Engineer: What surface of the target does this binder cover?

Analyst: A stretch of strands and loops, with helices alongside, that mixes aromatic, aliphatic and charged side chains. The target is an alpha-glucosidase C-terminal domain-containing protein from Jeotgalibaca porci, and the binder is a nanobody.

Engineer: The target sequence is: NVEKEIADGKIFPYYQKLIQLRKEMPLISDGSYKGILLDDKEVYAYVREKDGQRLLVLNHFYGTDYTLTLPEEYVDEAAEVVIGNYETACLQKEMTLRPYETVAFLLK

The starting nanobody is: QVQLQESGGGLVQPGGSLRLSCAASGSISSLELMGWYRQPPGKQREWVATIAYPGKKFYADSVKGRFAISRDNAKNTVYLQMNDLKPEDTAVYYCNAEEDFGGSWGQGTQVTVSS

Predicted starting complex, target first:
């Protein structure tokens, strides 16, 4: 919600969901950690991997739509959204992240 | 189980500088979003800056160009360099870290910019 661009309400409302996911998925708590999109100025992104499973997390820090190109190795239209602050999301090569969007995908 | 301790707050004149430190105990070497928030008198807590792996930095518009966040991984410490301070920067500043059991917050350090 653009009218609610106060910082504390836009980036962190999903901590409780992330805490629960860390408890339920060893991938989140025990998996390896690799930053991606390292040169991107608006998005913090990373991949966690354990036992052949991969979790891709994207965090958008700003209040306008932002379009990025995913590296081909992470494009996966069949990926399942595990958690996100918007109801729907799809992992595709040209992605538009909405204001303050945080989303995690389970790949393959 | 990360504990965070802020320091470096104080009273400063407009245009002055302060450097806040946030020391973390426990293991936070690899994961972490670490950041600073502030709560001005009578207002809600608001985001100031975040540093993320491998050193990416994000700032609220109100502080861009005046504040700089940095991290010393060997010391598990994050810093907020605050320059050109203004009365509206007066607030309790809180450090935050995201970890396995959710975010941790420090107790806060008071910054007062008096005209």
């Amino acid at each position: 919600n653009v009218e609610k661009e106060i910082a504390d309400g836009k980036i962190f409302p999903y901590y409780q969901k992330l805490i629960q996911l860390r408890k339920e998925m060893p991938l989140i708590s025990d998996g390896s950690y690799k930053g991606i999109l390292l040169d991107d100025k608006e998005v913090y992104a990373y991949v966690r991997e354990k036992d052949g499973q991969r979790l891709l997390v994207l965090n958008h820090f700003y209040g306008t739509d932002y379009t990025l190109t995913l590296p081909e190795e992470y494009v996966d239209e069949a990926a399942e959204v595990v958690i996100g602050n918007y109801e729907t999301a799809c992992l595709q090569k040209e992605m538009t992240l909405r204001p303050y969007e945080t989303v995690a995908f389970l790949l393959k | 189980q990360v504990q965070l301790q802020e320091s470096g707050g104080g009273l400063v004149q407009p245009g002055g500088s302060l450097r806040l430190s946030c020391a973390a105990s426990g293991s936070i070497s690899s994961l972490e979003l670490m950041g600073w928030y502030r709560q001005p008198p009578g207002k809600q807590r608001e985001w100031v800056a975040t540093i993320a792996y491998p050193g990416k930095k994000f700032y609220a518009d109100s502080v861009k160009g005046r504040f700089a966040i940095s991290r010393d991984n060997a010391k598990n410490t994050v810093y907020l360099q605050m320059n050109d301070l203004k009365p509206e920067d007066t607030a309790v500043y809180y450090c935050n870290a995201e970890e396995d059991f959710g975010g941790s917050w420090g107790q806060g350090t008071q910054v007062t910019v008096s005209s």

Analyst: Numbering runs sequentially along each chain, not by an antibody scheme. All structures and outcomes here are computed predictions, plausible but unconfirmed by measurement.

Engineer: The binder's Ser30, in CDR1, has no stable contact with the target. Would S30D be a gain or a loss for binding?

Analyst: Neither one, by prediction. Asp30 also finds no lasting partner, which probably explains why. The starting design stays.

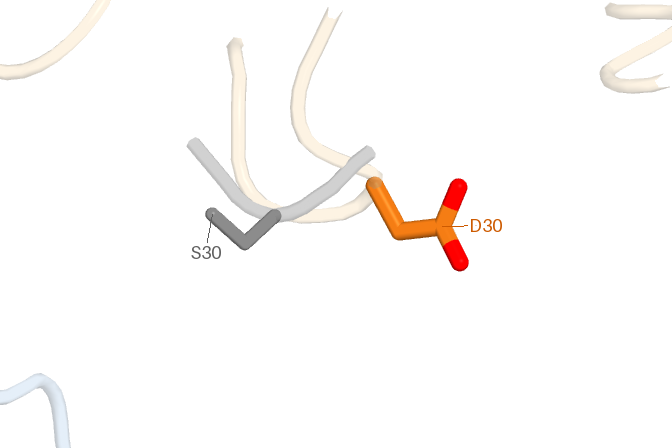
S30D, with the old side chain gray and the new one orange; target residues, blue in close-ups, are too distant to appear here. Dashes in these pictures mark polar contacts in a single prediction; some don't hold up in repeat predictions, and the text doesn't count them.

Engineer: The binder's Leu33 rests against target Tyr44. Imagine a variant differing only by L33M. How would its affinity compare?

Analyst: Predicted affinity is higher, making this the best design so far. Met33 keeps Tyr44 and also reaches target Phe61, while binder Phe58 picks up target Lys41. The longer, flexible side chain seems to bridge the two rings.

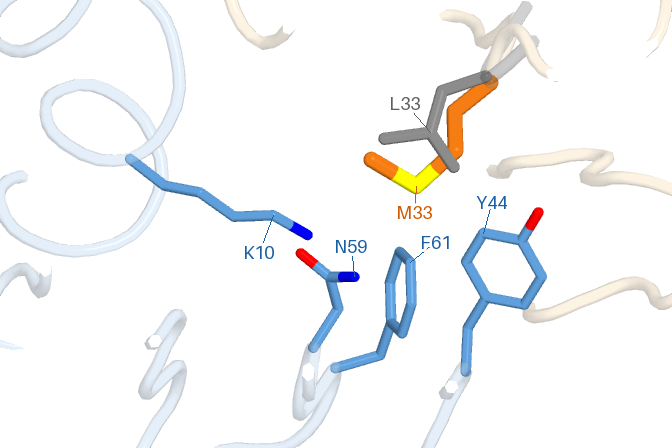
L33M near target Tyr44, Asn59 and Phe61.

Engineer: In CDR2, Thr50 touches target Phe61, and Phe58 lies against target Lys41, Glu42, Val43, Tyr44, Phe61 and Tyr62. Is T50I/F58M bad news for binding?

Analyst: Yes, predicted binding is far weaker. No reliable bound arrangement emerges, and this variant alone cannot divide the blame between its mutations.

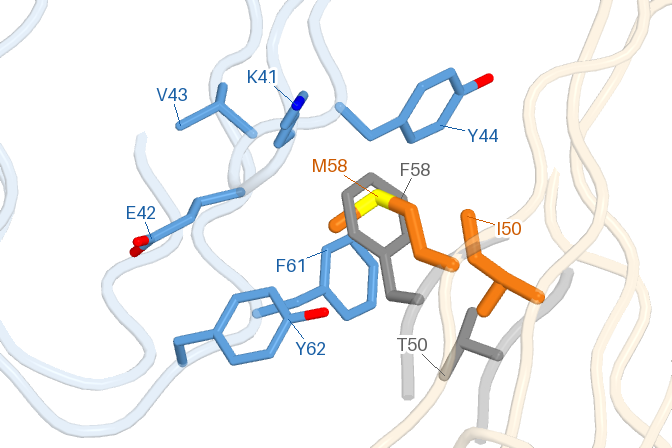
T50I/F58M with target Lys41 through Tyr44, Phe61 and Tyr62.

Engineer: What's the verdict on F58R/G103R? It replaces the same phenylalanine and CDR3's Gly103, which has no regular target partner.

Analyst: Unfavourable, with much weaker binding expected and no dependable placement of the nanobody. A charge in place of a well-packed ring may be costly, though G103R could contribute.

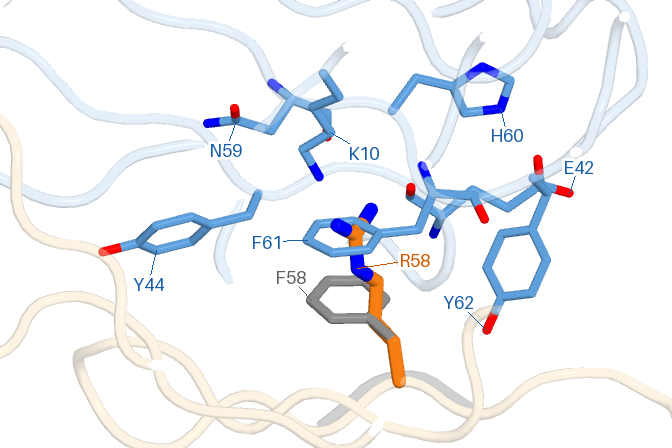
F58R, laid onto the earlier design's pose, near target Glu42, Tyr44, Phe61 and Tyr62.

Engineer: Binder Leu31 touches target Tyr33, and binder Ala52 touches target Tyr44. Is L31V/A52L a gain or a loss?

Analyst: A large predicted loss, with no trustworthy complex to inspect. Leucine might crowd Tyr44, or valine might fall short of Tyr33, but both are guesses.

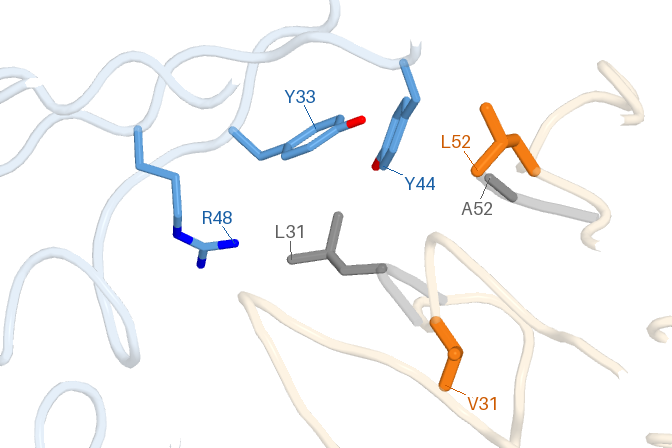
L31V/A52L near target Tyr33, Tyr44 and Arg48.

Engineer: Imagine T50L/F58W, enlarging two binder residues that meet target Phe61. How would affinity compare?

Analyst: It is predicted to be far lower than for the best design so far. The binding position becomes uncertain; perhaps the combined bulk fits poorly around Phe61.

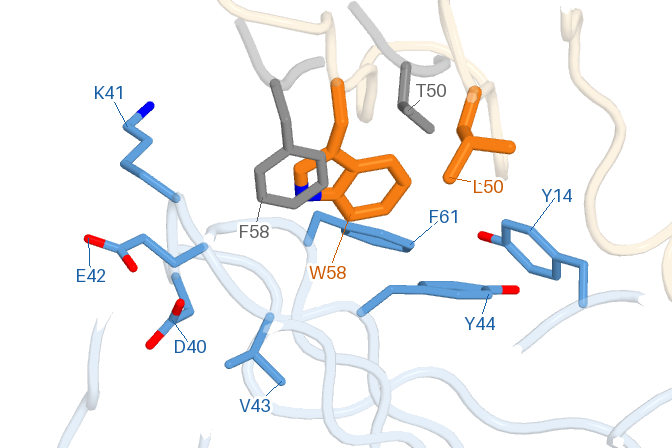
T50L/F58W with target Asp40 through Tyr44 and Phe61.

Engineer: Binder Tyr53 leans on target Tyr33, while Gly102 in CDR3 only grazes target Leu18. Is Y53E/G102L bad news?

Analyst: No, the prediction is good news, and both mutations join L33M. The nanobody shifts. Leu102 settles against target Leu18 and Arg22, while Glu53 just brushes Tyr33 and Tyr44. Binder Leu31 leaves Tyr33, but binder Glu32 gains contact with target Tyr44 and Tyr46 and a salt bridge to Arg48. Leucine plausibly covers nonpolar helix surface that glycine cannot, although neither mutation is tested alone.

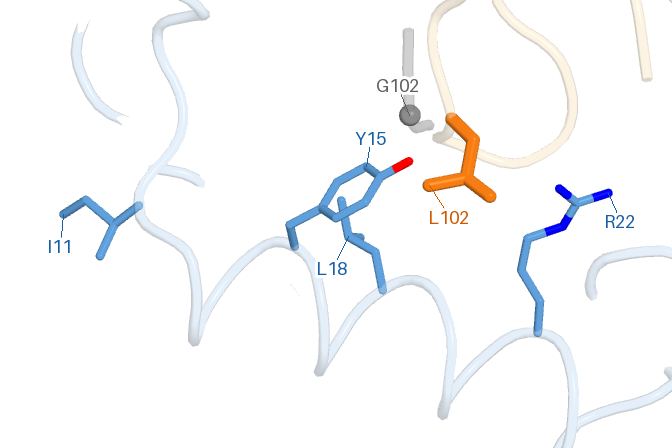
G102L beside target Ile11, Tyr15, Leu18 and Arg22.

Engineer: Binder Phe58 still spans target Lys41 through Tyr44, Phe61 and Tyr62. What's the verdict on F58M alone?

Analyst: Strongly unfavourable for modelled binding, with no convincing docked position. This mutation does damage without T50I. Methionine is hydrophobic too, so the ring's flat, rigid shape probably matters.

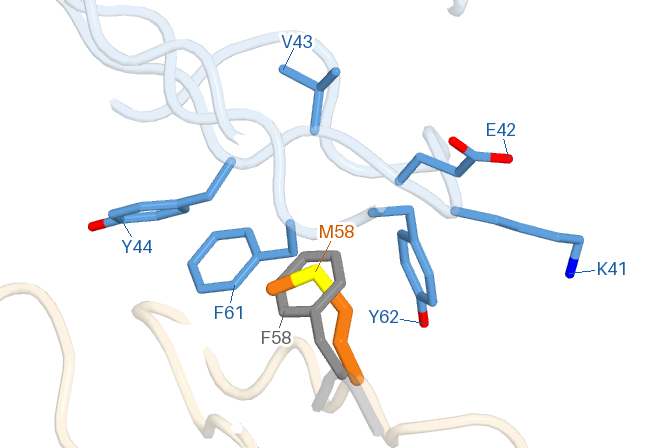
F58M with target Lys41 through Tyr44, Phe61 and Tyr62.

Engineer: In CDR3, Glu99 skims target Arg22, and Phe101 nestles among target Leu18, Ile28, Leu55, Val57, Ile83 and Ala104. Would E99N/F101V be a gain or a loss?

Analyst: A large computed loss. The binder moves, Asn99 meets target Tyr46, and Val101 merely grazes Arg22. Binder Glu32 loses its packing against target Tyr44 and Tyr46, and Phe58 loses target Val43. Valine is probably too small for that hydrophobic pocket, though E99N may share responsibility.

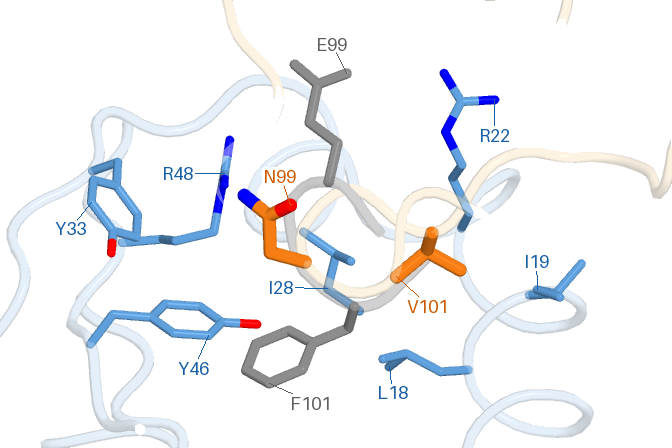
E99N/F101V, with the old binder laid onto the new pose, near target Leu18, Arg22, Ile28 and Tyr46.

Engineer: Imagine F101Q/L102F, changing that pocket residue and the leucine against target Leu18 and Arg22. Where would affinity stand?

Analyst: Far lower, by prediction. The nanobody shifts, Gln101 holds no consistent contact, and Phe102 lies on target Tyr15. Binder Glu32 loses target Tyr46, and binder Asp100 loses its salt bridge to Arg48. A polar amide likely suits the pocket poorly, but its effect isn't separated from that of L102F.

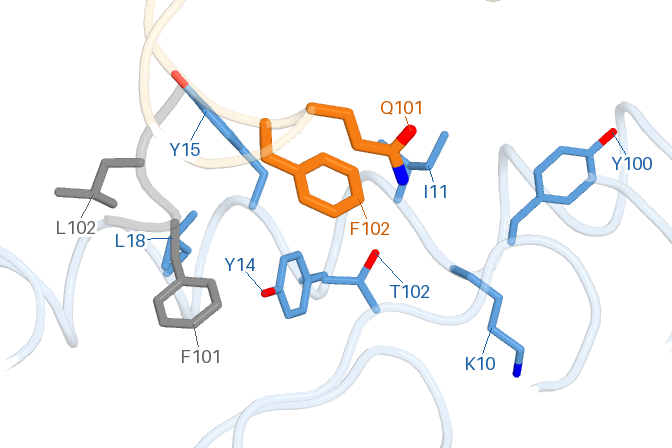
F101Q/L102F, with the old binder laid onto the new pose, near target Ile11, Tyr14, Tyr15 and Leu18.

Engineer: Binder Thr50 touches target Phe61. Binder Asp100 contacts target Arg22, Ile28 and Ser29, with salt bridges to Arg22 and Arg48. Is T50M/D100F bad news?

Analyst: No, neither good nor bad for predicted binding, so it isn't kept. Met50 still touches Phe61. Phe100 enters the hydrophobic pocket described for Phe101, which now reaches target Val103, and binder Glu32 gains a hydrogen bond to Tyr46. The new packing may offset the lost salt bridges.

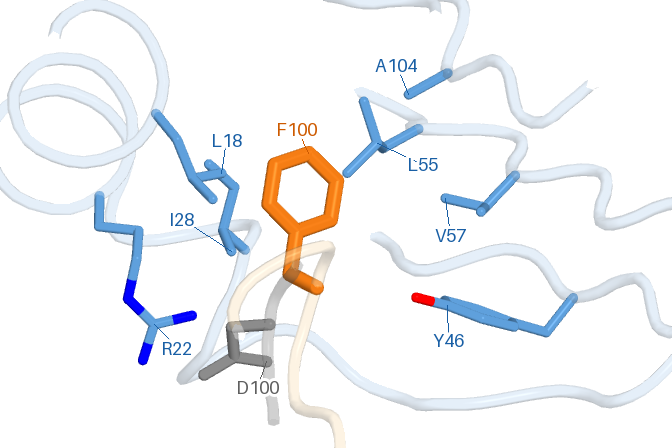
D100F among target Leu18, Arg22, Ile28, Leu55, Val57 and Ala104.

Engineer: What's the verdict on F58W alone, at the ring beside target Tyr44, Phe61 and Tyr62?

Analyst: Unfavourable, with far weaker binding predicted. Trp58 keeps those three aromatics and hydrogen-bonds to the backbone of target Lys41, but gives up Glu42 and Val43. Binder Glu32 also loses Tyr46. New hydrogen bonds from binder Lys56 and Gly103 to target Leu38 and Tyr15, respectively, don't rescue it. The larger ring may disturb the fit, though the contacts hardly explain so large a drop.

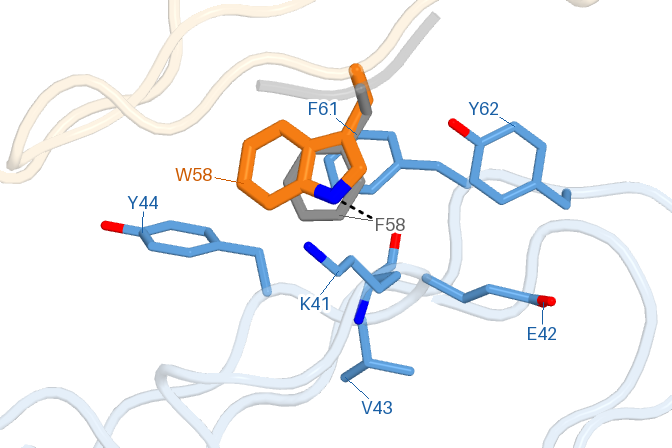
F58W with target Lys41 through Tyr44, Phe61 and Tyr62.

Engineer: Would F58V, putting a small branched residue against the same patch, be a gain or a loss?

Analyst: A heavy predicted loss, leaving no well-defined complex. Valine presumably cannot span the surface that phenylalanine covers.

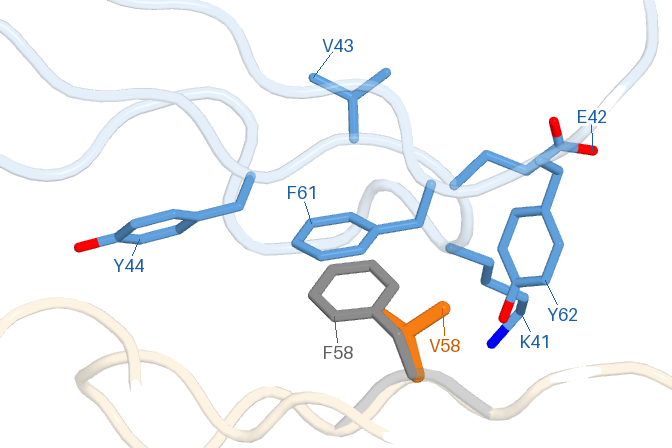
F58V, laid onto the earlier design's pose, with target Lys41 through Tyr44, Phe61 and Tyr62.

Engineer: Pro54 in CDR2 makes only glancing contact with target Leu38. Imagine the best design so far with just P54D added. How would affinity compare?

Analyst: Higher affinity is expected, and P54D is carried forward. Asp54 lies against target Tyr44, while binder Phe58 loses Lys41. Removing proline's backbone constraint may let the loop settle closer to the tyrosine.

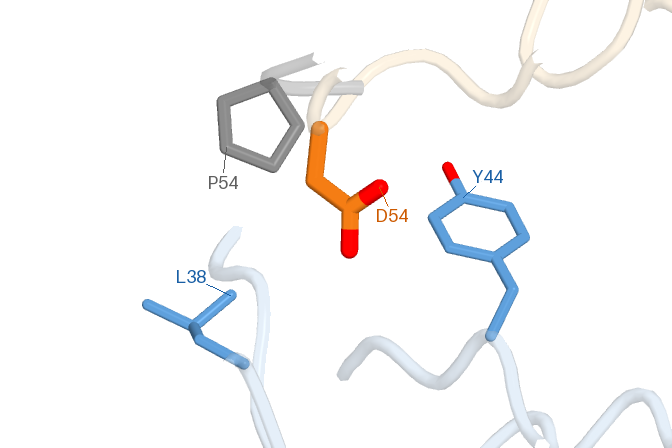
P54D near target Leu38 and Tyr44.

Engineer: Binder Lys56 touches target Leu38 and hydrogen-bonds to the backbone of Leu37, Asp40 and Val43. Phe58 retains the rest of its patch. Is K56L/F58S bad news?

Analyst: Yes, very bad news for computed binding, and no credible placement remains. Leucine's side chain cannot donate those hydrogen bonds, and serine lacks the ring. Either loss might be enough.

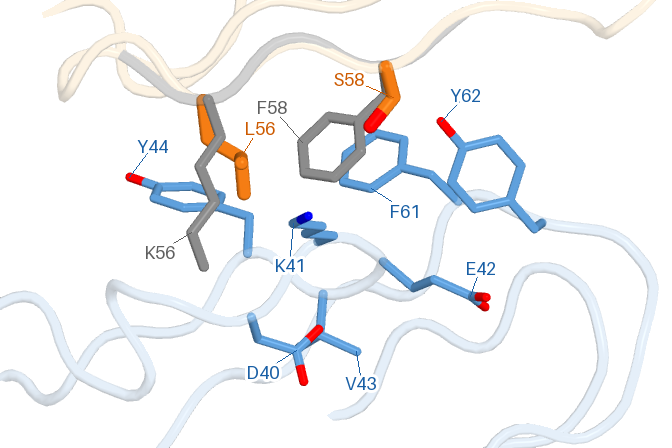
K56L/F58S, laid onto the earlier design's pose, with target Asp40 through Tyr44, Phe61 and Tyr62.

Engineer: Binder Ser30 still has no steady partner, and Ala52 sits by target Tyr44. What's the verdict on S30D/A52T?

Analyst: Favourable: predicted binding improves, and both are kept. Asp30 stays unengaged, while Thr52 rests on Tyr44. The backbone of binder Glu32 now hydrogen-bonds to Tyr44, and binder Asp54 moves from that ring to target Tyr33, adding a hydrogen bond. Since S30D alone is neutral in the starting design, A52T is the likelier cause, perhaps through a modest increase in size that reorganises its neighbours.

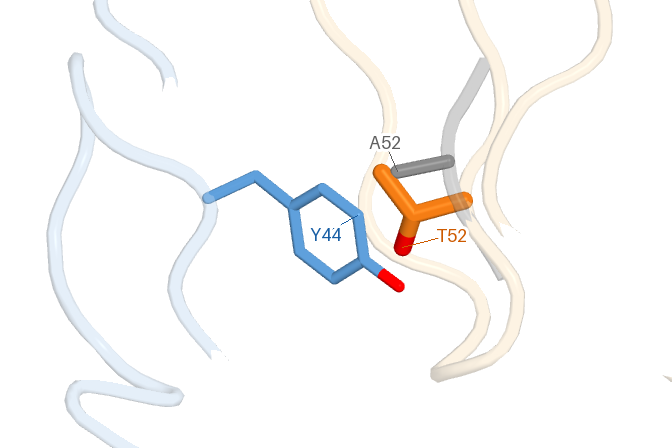
A52T beside target Tyr44.

Engineer: Besides that backbone bond, binder Glu32 contacts target Tyr44 and Tyr46 and forms a salt bridge with Arg48. Would E32F be a gain or a loss?

Analyst: A predicted loss. Phe32 touches target Tyr33, Tyr44, Tyr46 and Arg48, but the salt bridge and backbone bond disappear. In CDR3, Glu99 gains a salt bridge to target Arg22 and Asp100 a hydrogen bond to Tyr46, while Asp100 loses packing against Arg22 and Ser29, and Phe101 against Ile28. The ring apparently cannot make up for glutamate's polar interactions.

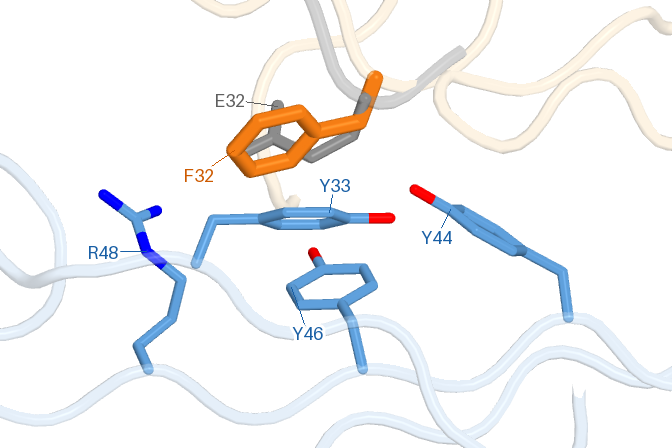
E32F among target Tyr33, Tyr44, Tyr46 and Arg48.

Engineer: Lys57 in CDR2 makes no persistent target contact. Imagine K57L as the only change. How would affinity compare?

Analyst: Predicted affinity is roughly unchanged, so lysine stays. Leu57 doesn't engage the target either, probably leaving little to gain or lose.

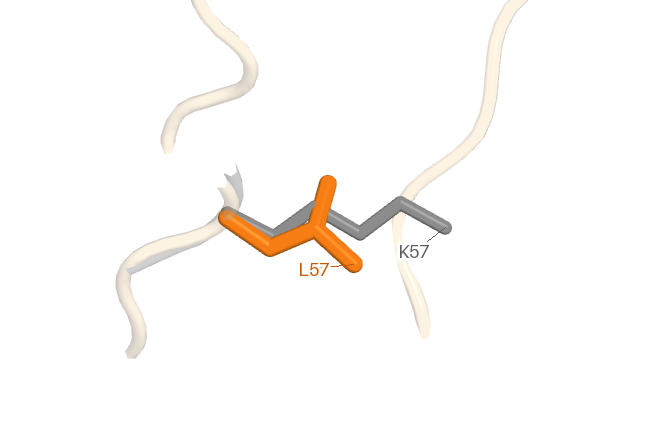
K57L, with no target residue near enough to draw.

Engineer: Which design is best overall?

Analyst: The one carrying S30D/L33M/A52T/Y53E/P54D/G102L. It is predicted to bind far better than the start, with a confidently modelled interface. Its sequence is: QVQLQESGGGLVQPGGSLRLSCAASGSISDLEMMGWYRQPPGKQREWVATITEDGKKFYADSVKGRFAISRDNAKNTVYLQMNDLKPEDTAVYYCNAEEDFLGSWGQGTQVTVSS

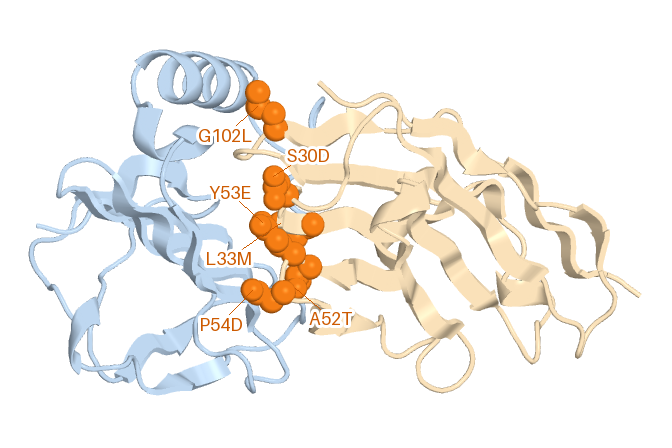
The whole final complex, with the target pale blue, the binder pale orange and side chains that differ from the start as orange spheres.

Engineer: What does this target want from a binder?

Analyst: The predictions favour two phenylalanine anchors. Binder Phe58 covers the patch around target Tyr44 and Phe61, where methionine, valine and tryptophan each fare much worse. Binder Phe101 fills the pocket lined by target Ile28, Leu55, Val57, Ile83 and Ala104. Smaller or polar replacements there look risky, although they appear only in paired mutations.

Around those anchors, the predictions favour a flexible Met33 between target Tyr44 and Phe61, a compact Thr52 against Tyr44, and a hydrophobic Leu102 along the target helix from Tyr15 to Arg22. They also favour specific polar partners on the binder: Lys56 for the backbone of target Leu37, Asp40 and Val43, Asp54 for target Tyr33, and an acidic Glu32 for target Arg48. Binder Asp100 pairs with target Arg22 and Arg48, though phenylalanine there, together with T50M, does about as well.

Avoid reshaping the anchors or trading Glu32's salt bridge for aromatic bulk, and expect little from changing binder positions 30 or 57 alone.